# Designing a minibinder for Late endosomal/lysosomal adaptor and MAPK and MTOR activator 5

Our target is Late endosomal/lysosomal adaptor and MAPK and MTOR activator 5, from Parachela.

Here is the target sequence: MEAQLEKNIREVMNQPQVTGAMCIDRKGLCLTAKGNADSSAAGFLSEISKFANQIVSSDGDSPVVALEYSKSQILLKGGESVCTVIYKEKQQK

And here is the starting minibinder: QRYRLDPALGKDSDGVRIRIESPKREYIFDLSPAQYDAFFANAKSGIRSVRIDTDRDNRITVDFADGNRVIFALVMRDGRYYAKAVRVAQ

Every structure and outcome we discuss is a model's prediction, and none has been checked by experiment.

## The paired strand and the face around target F51

We begin with V16->A + F29->H + A43->T in the binder, a combination the calculation strongly disfavors. In the parent sequence, V16 rests against target L67 and Y69, F29 lies on target F51 and I55, and A43 only grazes target E47. The variant has no reliable placement on the target. Shrinking one hydrophobic side chain and making another polar plausibly costs packing, but we cannot separate the mutations' effects.

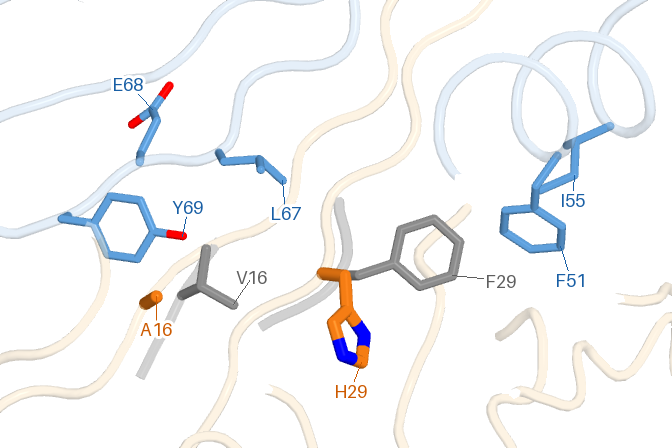
Binder V16->A and F29->H near target F51, I55, L67 and Y69, with old side chains gray, new ones orange and target residues blue. Throughout, dashed lines are the polar contacts of just the one model drawn; only those that persist from model to model count as bonds in the text.

Round two, E21->L, is predicted to be harmless, with no real gain. Position 21, on the binder's first strand, keeps its backbone hydrogen bond to target V64, and leucine adds side-chain contact there. Meanwhile, binder Y36 and V50 lose hydrogen bonds to target Y69 and Q54. We keep the parent sequence.

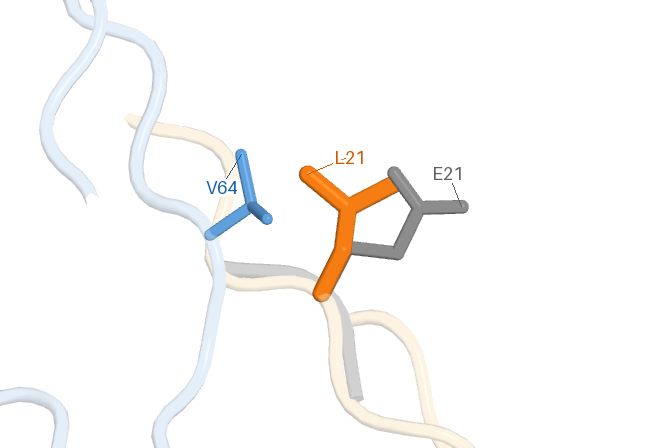
Binder E21->L beside target V64.

Next comes P7->Y + I20->W + Y27->M, which ranks far lower. Binder P7 has no lasting contact, but I20 nestles among target F51, A52, P63 and V65, and Y27 covers target I55 and V56. The model cannot dock the variant with confidence. Tryptophan may be too bulky for the space isoleucine fills, although this round does not isolate it.

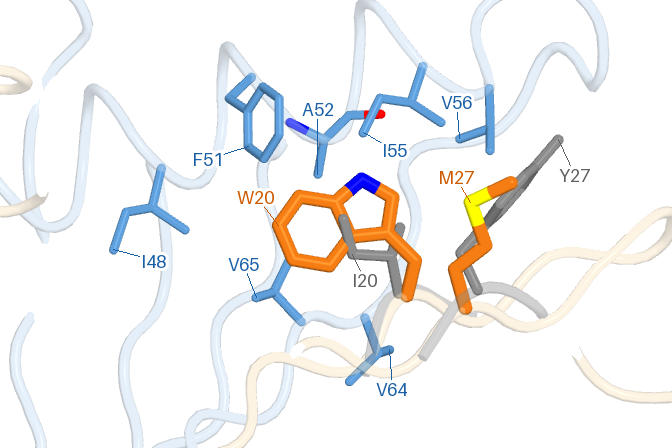
Binder I20->W and Y27->M among target F51, A52, I55, V56 and V65.

In round four, F29->D + S49->L + V62->I is expected to hurt badly. Binder F29 and V62 both lean on target F51, while S49 just brushes target Q54. Again, no trustworthy pose emerges. Aspartate would put a charge against a hydrophobic surface, and both polar replacements of F29 appear in strongly disfavored variants. That suggests a need for a nonpolar residue, though neither comes alone.

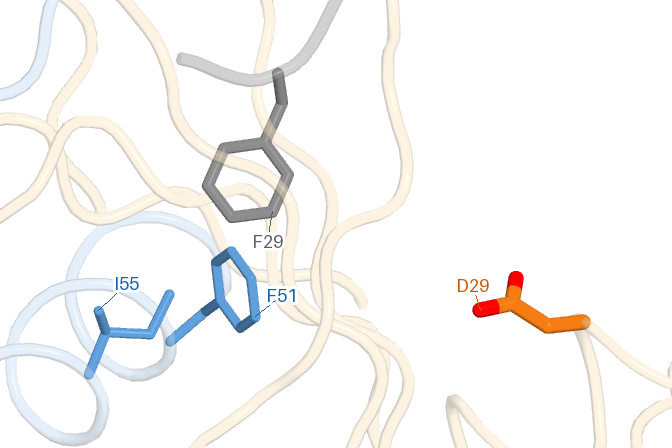
Binder F29->D near target F51 and I55, with the variant laid onto the earlier design's pose.

## The facing helices and neighboring strands

Now take A43->M alone, which is predicted to be helpful. From the binder's first helix, alanine hardly reaches target E47. Methionine extends to F44, E47 and I48 on the target's helix, so its long, flexible, nonpolar side chain probably fills space that alanine leaves empty. This variant becomes the parent sequence.

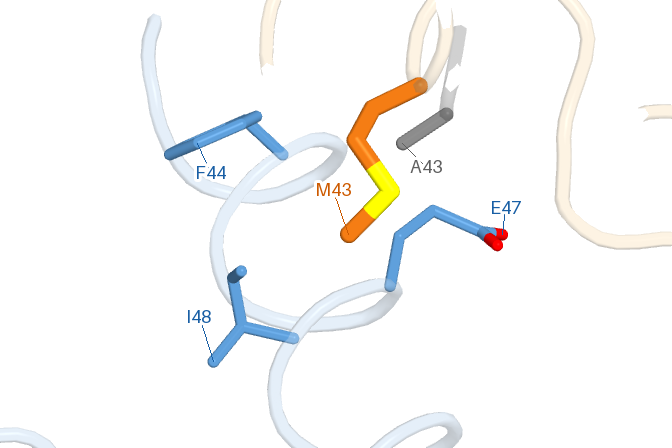
Binder A43->M against target F44, E47 and I48.

Round six tries V50->Y, and it is inferior by the score. Valine, on the binder's third strand, touches target F51 and Q54, and its backbone hydrogen-bonds to Q54. Tyrosine still touches Q54 and bonds to that residue's backbone, but loses F51. A new salt bridge from binder R25 to target D59 does not rescue the variant. The compact valine seems better suited to packing beside F51, so it stays.

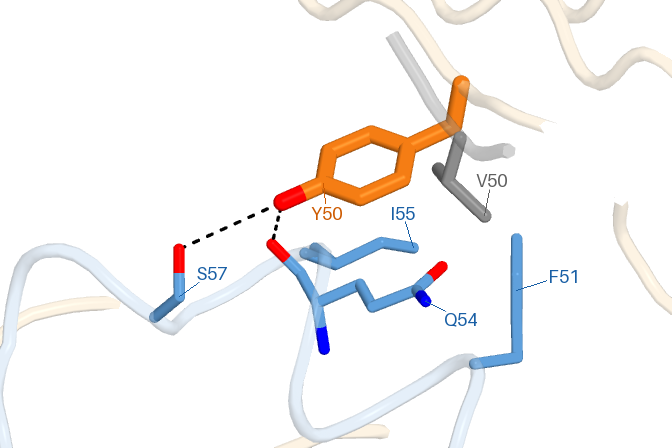
Binder V50->Y near target F51, Q54, I55 and S57.

With R17->H + R19->H + G46->Y, the design ranks much lower. Binder positions 17 and 19 keep their backbone bonds to target E68 and A66, but the salt bridge from R19 to E68 disappears, as we might expect for a shorter, mostly uncharged histidine. Binder Y46 finds no stable contact, and V16 slips off target L67. The lost charge pair may matter, as may replacing a flexible loop glycine.

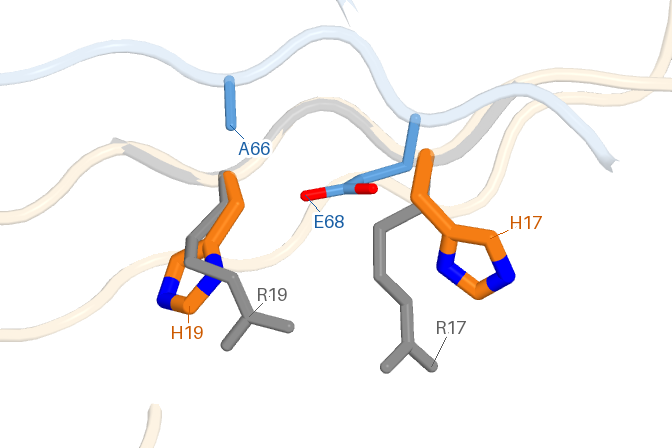
Binder R17->H and R19->H opposite target A66 and E68.

Round eight adds just a hydroxyl group, F40->Y, and the calculation favors it. Either ring sits against target F44, and we see no new hydrogen bond to the target. The gains are nearby, where binder F39 now meets target I48 and binder M43 reaches target F51. Perhaps the helix settles more closely, though the contacts do not show why. We carry Y40 forward.

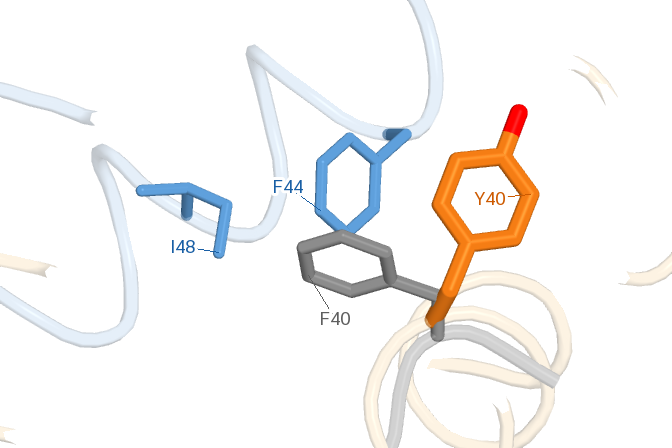
Binder F40->Y near target F44 and I48.

## The loops around the interface

Moving to the binder's N-terminal loop, L5->V leaves the ranking about level. Leucine and valine each make only glancing contact with target Y69 here, so the shorter side chain has little to lose. The parent sequence stands.

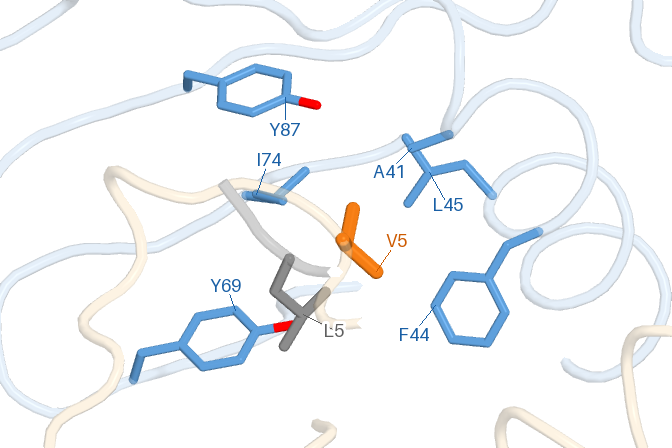
Binder L5->V near target A41, F44, Y69 and I74.

Round ten brings P23->S + Y27->F + K44->L, and the result is superior by the score. Unlike the proline, binder S23 hydrogen-bonds to target D61 through both backbone and side chain, using an amide hydrogen and a hydroxyl that proline lacks. Binder F27 keeps tyrosine's contacts with target I55 and V56. Binder L44 packs against target F44, where lysine has no settled contact.

Binder R25 also gains hydrogen bonds to target S58 and the I55 backbone, and binder D6 meets target Y69, although V50 loses its bond to target Q54. We cannot credit any one mutation, and they all enter the parent sequence together.

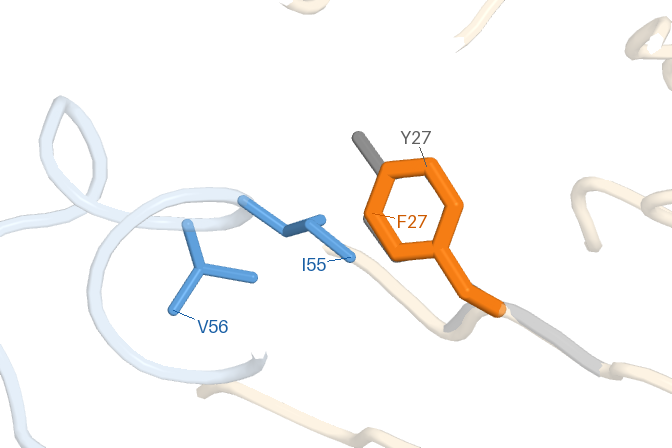
Binder Y27->F against target I55 and V56.

What about R2->P + D6->L + I47->L? It is predicted to be harmless, but no better. Binder position 2 stays clear of the target. Replacing binder D6 gives up contact with target Y69 and hydrogen bonds to S70 and S72, while binder L5 leaves target A41, F44 and I74. In return, binder L47 adds target K50 to its contact with F51, and V50 regains its bond to target Q54. These changes may offset each other, and we adopt none.

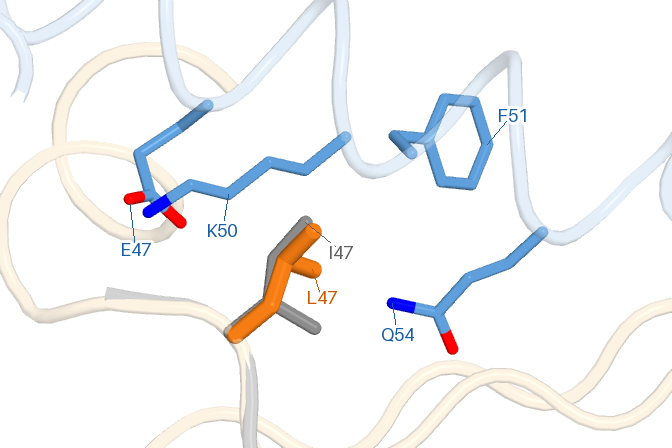
Binder I47->L near target E47, K50, F51 and Q54.

## The strand edge and the surroundings of target F44

Round twelve reverses a charge with E21->K, which the calculation neither favors nor disfavors. The backbone bond to target V64 persists. Binder L5 loses touch with target F44 and I74, and binder R19 with target A66, at no apparent cost.

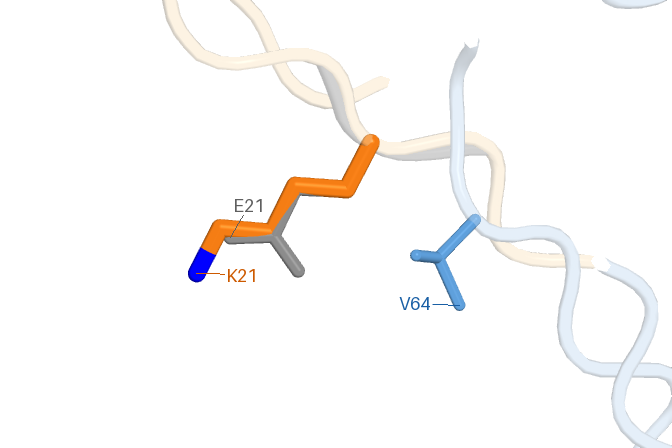
Binder E21->K beside target V64.

Removing that charge with E21->Q also ranks alongside the parent sequence, with the same bond to target V64. Acidic, basic, neutral polar and hydrophobic side chains all fare alike, so we infer that this position contributes mainly through its backbone. Glutamate stays.

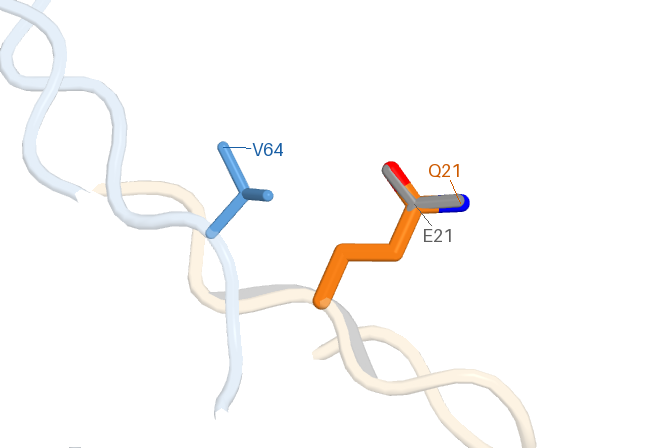
Binder E21->Q beside target V64.

In round fourteen, A8->V is expected neither to help nor to hurt. Binder A8 touches target K71, whereas valine has no consistent partner. Binder D12 picks up hydrogen bonds to target S70, and binder F39 loses target I48. The loop seems able to trade contacts, and we retain alanine.

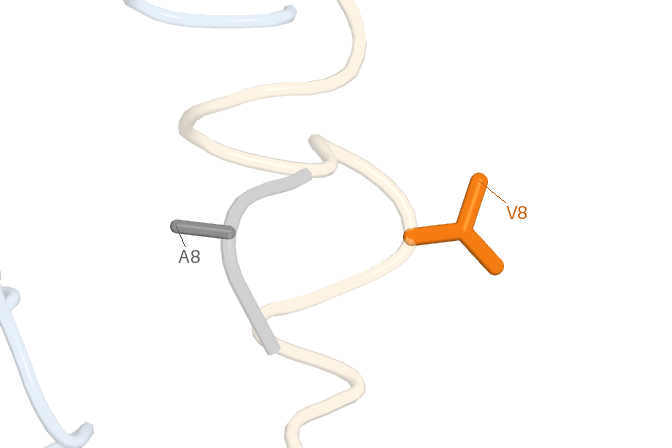
Binder A8->V, with the old binder laid onto the new pose and no target residue close enough to draw.

We then revisit L5->V in the current parent sequence, and again it is predicted to be harmless. This time binder L5 lies against target A41, F44, Y69 and I74, and valine keeps all but F44. Either aliphatic side chain apparently suffices, and leucine remains.

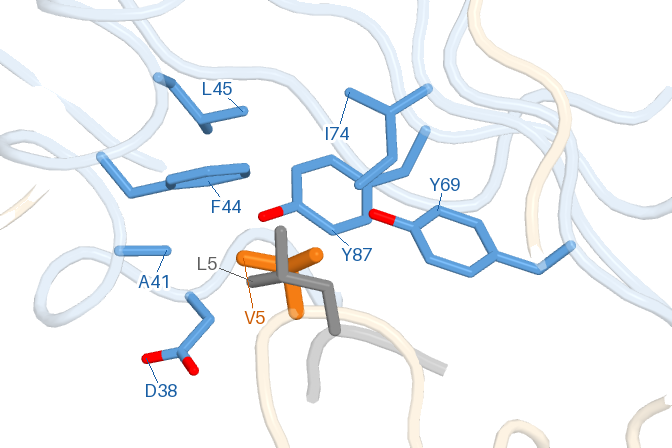
Binder L5->V among target A41, F44, Y69 and I74.

Round sixteen, D6->L + I47->L + I52->V, is about equal by the score and is not kept. Binder L6 again gives up aspartate's hydrogen bonds, but now lies on target F44, Y69 and I74, partly taking over from binder L5. Binder L47 again adds target K50, and V52 retains isoleucine's contact with target I55. With L6 engaged here and disengaged earlier, yet the outcome alike, its exact contacts seem to matter little.

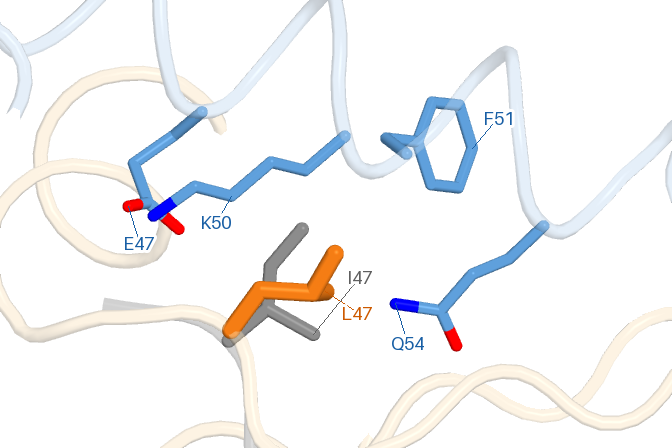
Binder I47->L beside target E47, K50, F51 and Q54.

In round seventeen, R17->Q + M43->Y + G46->F is strongly disfavored by the calculation. Binder Q17 preserves the contacts with target E68. Binder Y43 touches target G43, F44 and E47, but misses I48 and F51, which methionine reaches. Binder F46 gains no steady partner, L5 loses target A41 and I74, and R25 loses its bond to target I55. The rigid ring at 43 may fit poorly. However, this round and round seven both also replace R17 and put an aromatic at 46, so the cause remains open.

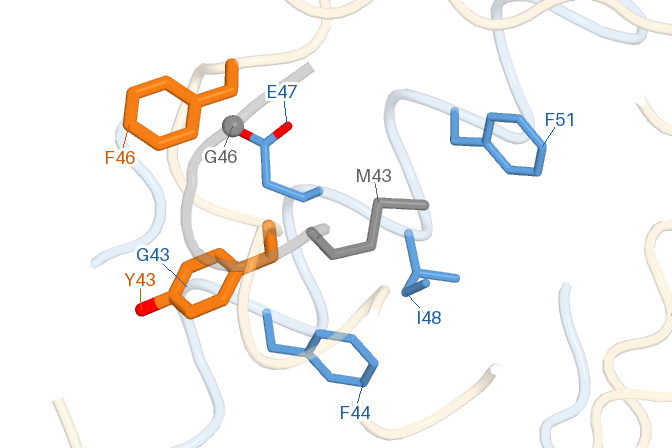
Binder M43->Y and G46->F near target G43, F44, E47, I48 and F51.

## The interface as a whole

The best design carries P23->S + Y27->F + F40->Y + A43->M + K44->L. It ranks far higher than the starting design, and its interface is predicted with confidence.

Here is its sequence: QRYRLDPALGKDSDGVRIRIESSKREFIFDLSPAQYDAFYANMLSGIRSVRIDTDRDNRITVDFADGNRVIFALVMRDGRYYAKAVRVAQ

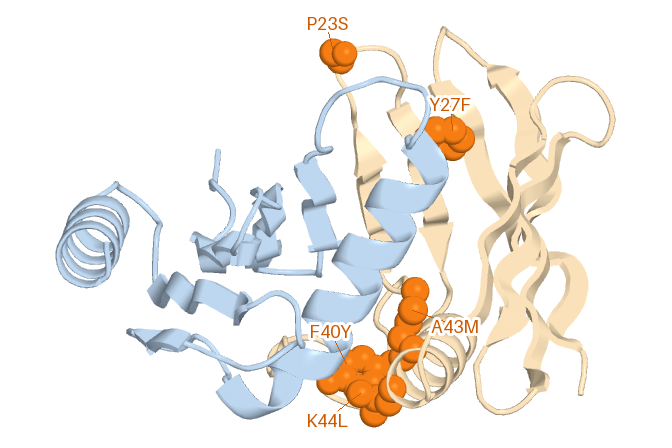
The whole final complex, with the target pale blue, the binder pale orange and side chains that differ from the start as orange spheres.

So what does this target want? The predictions favor a binder strand whose positions 17, 19 and 21 pair through their backbones with target E68, A66 and V64. Arginine at 19 adds a salt bridge to E68, while position 21 accepts varied side chains.

They also favor hydrophobic cover for the target's helix. Binder I20, F29, F39, I47, V50, I60 and V62 gather around target F51, and F27 and I52 cover target I55. The clearest single gains are methionine at binder position 43, spanning target F44 to F51, and tyrosine at 40, which joins binder L44 against target F44.

At the polar edge, the favored design offers hydrogen-bond donors and positive charge, with binder S22, S23 and R25 meeting target S58, D59 and D61. The binder's N-terminal loop is more forgiving, accepting valine at 5 or 8.

Finally, the predictions argue against tyrosine at binder position 50. More tentatively, because these mutations come only in combinations, they warn against polar residues at 29, tryptophan at 20, aromatics at 43 or 46, and replacing the arginines at 17 and 19.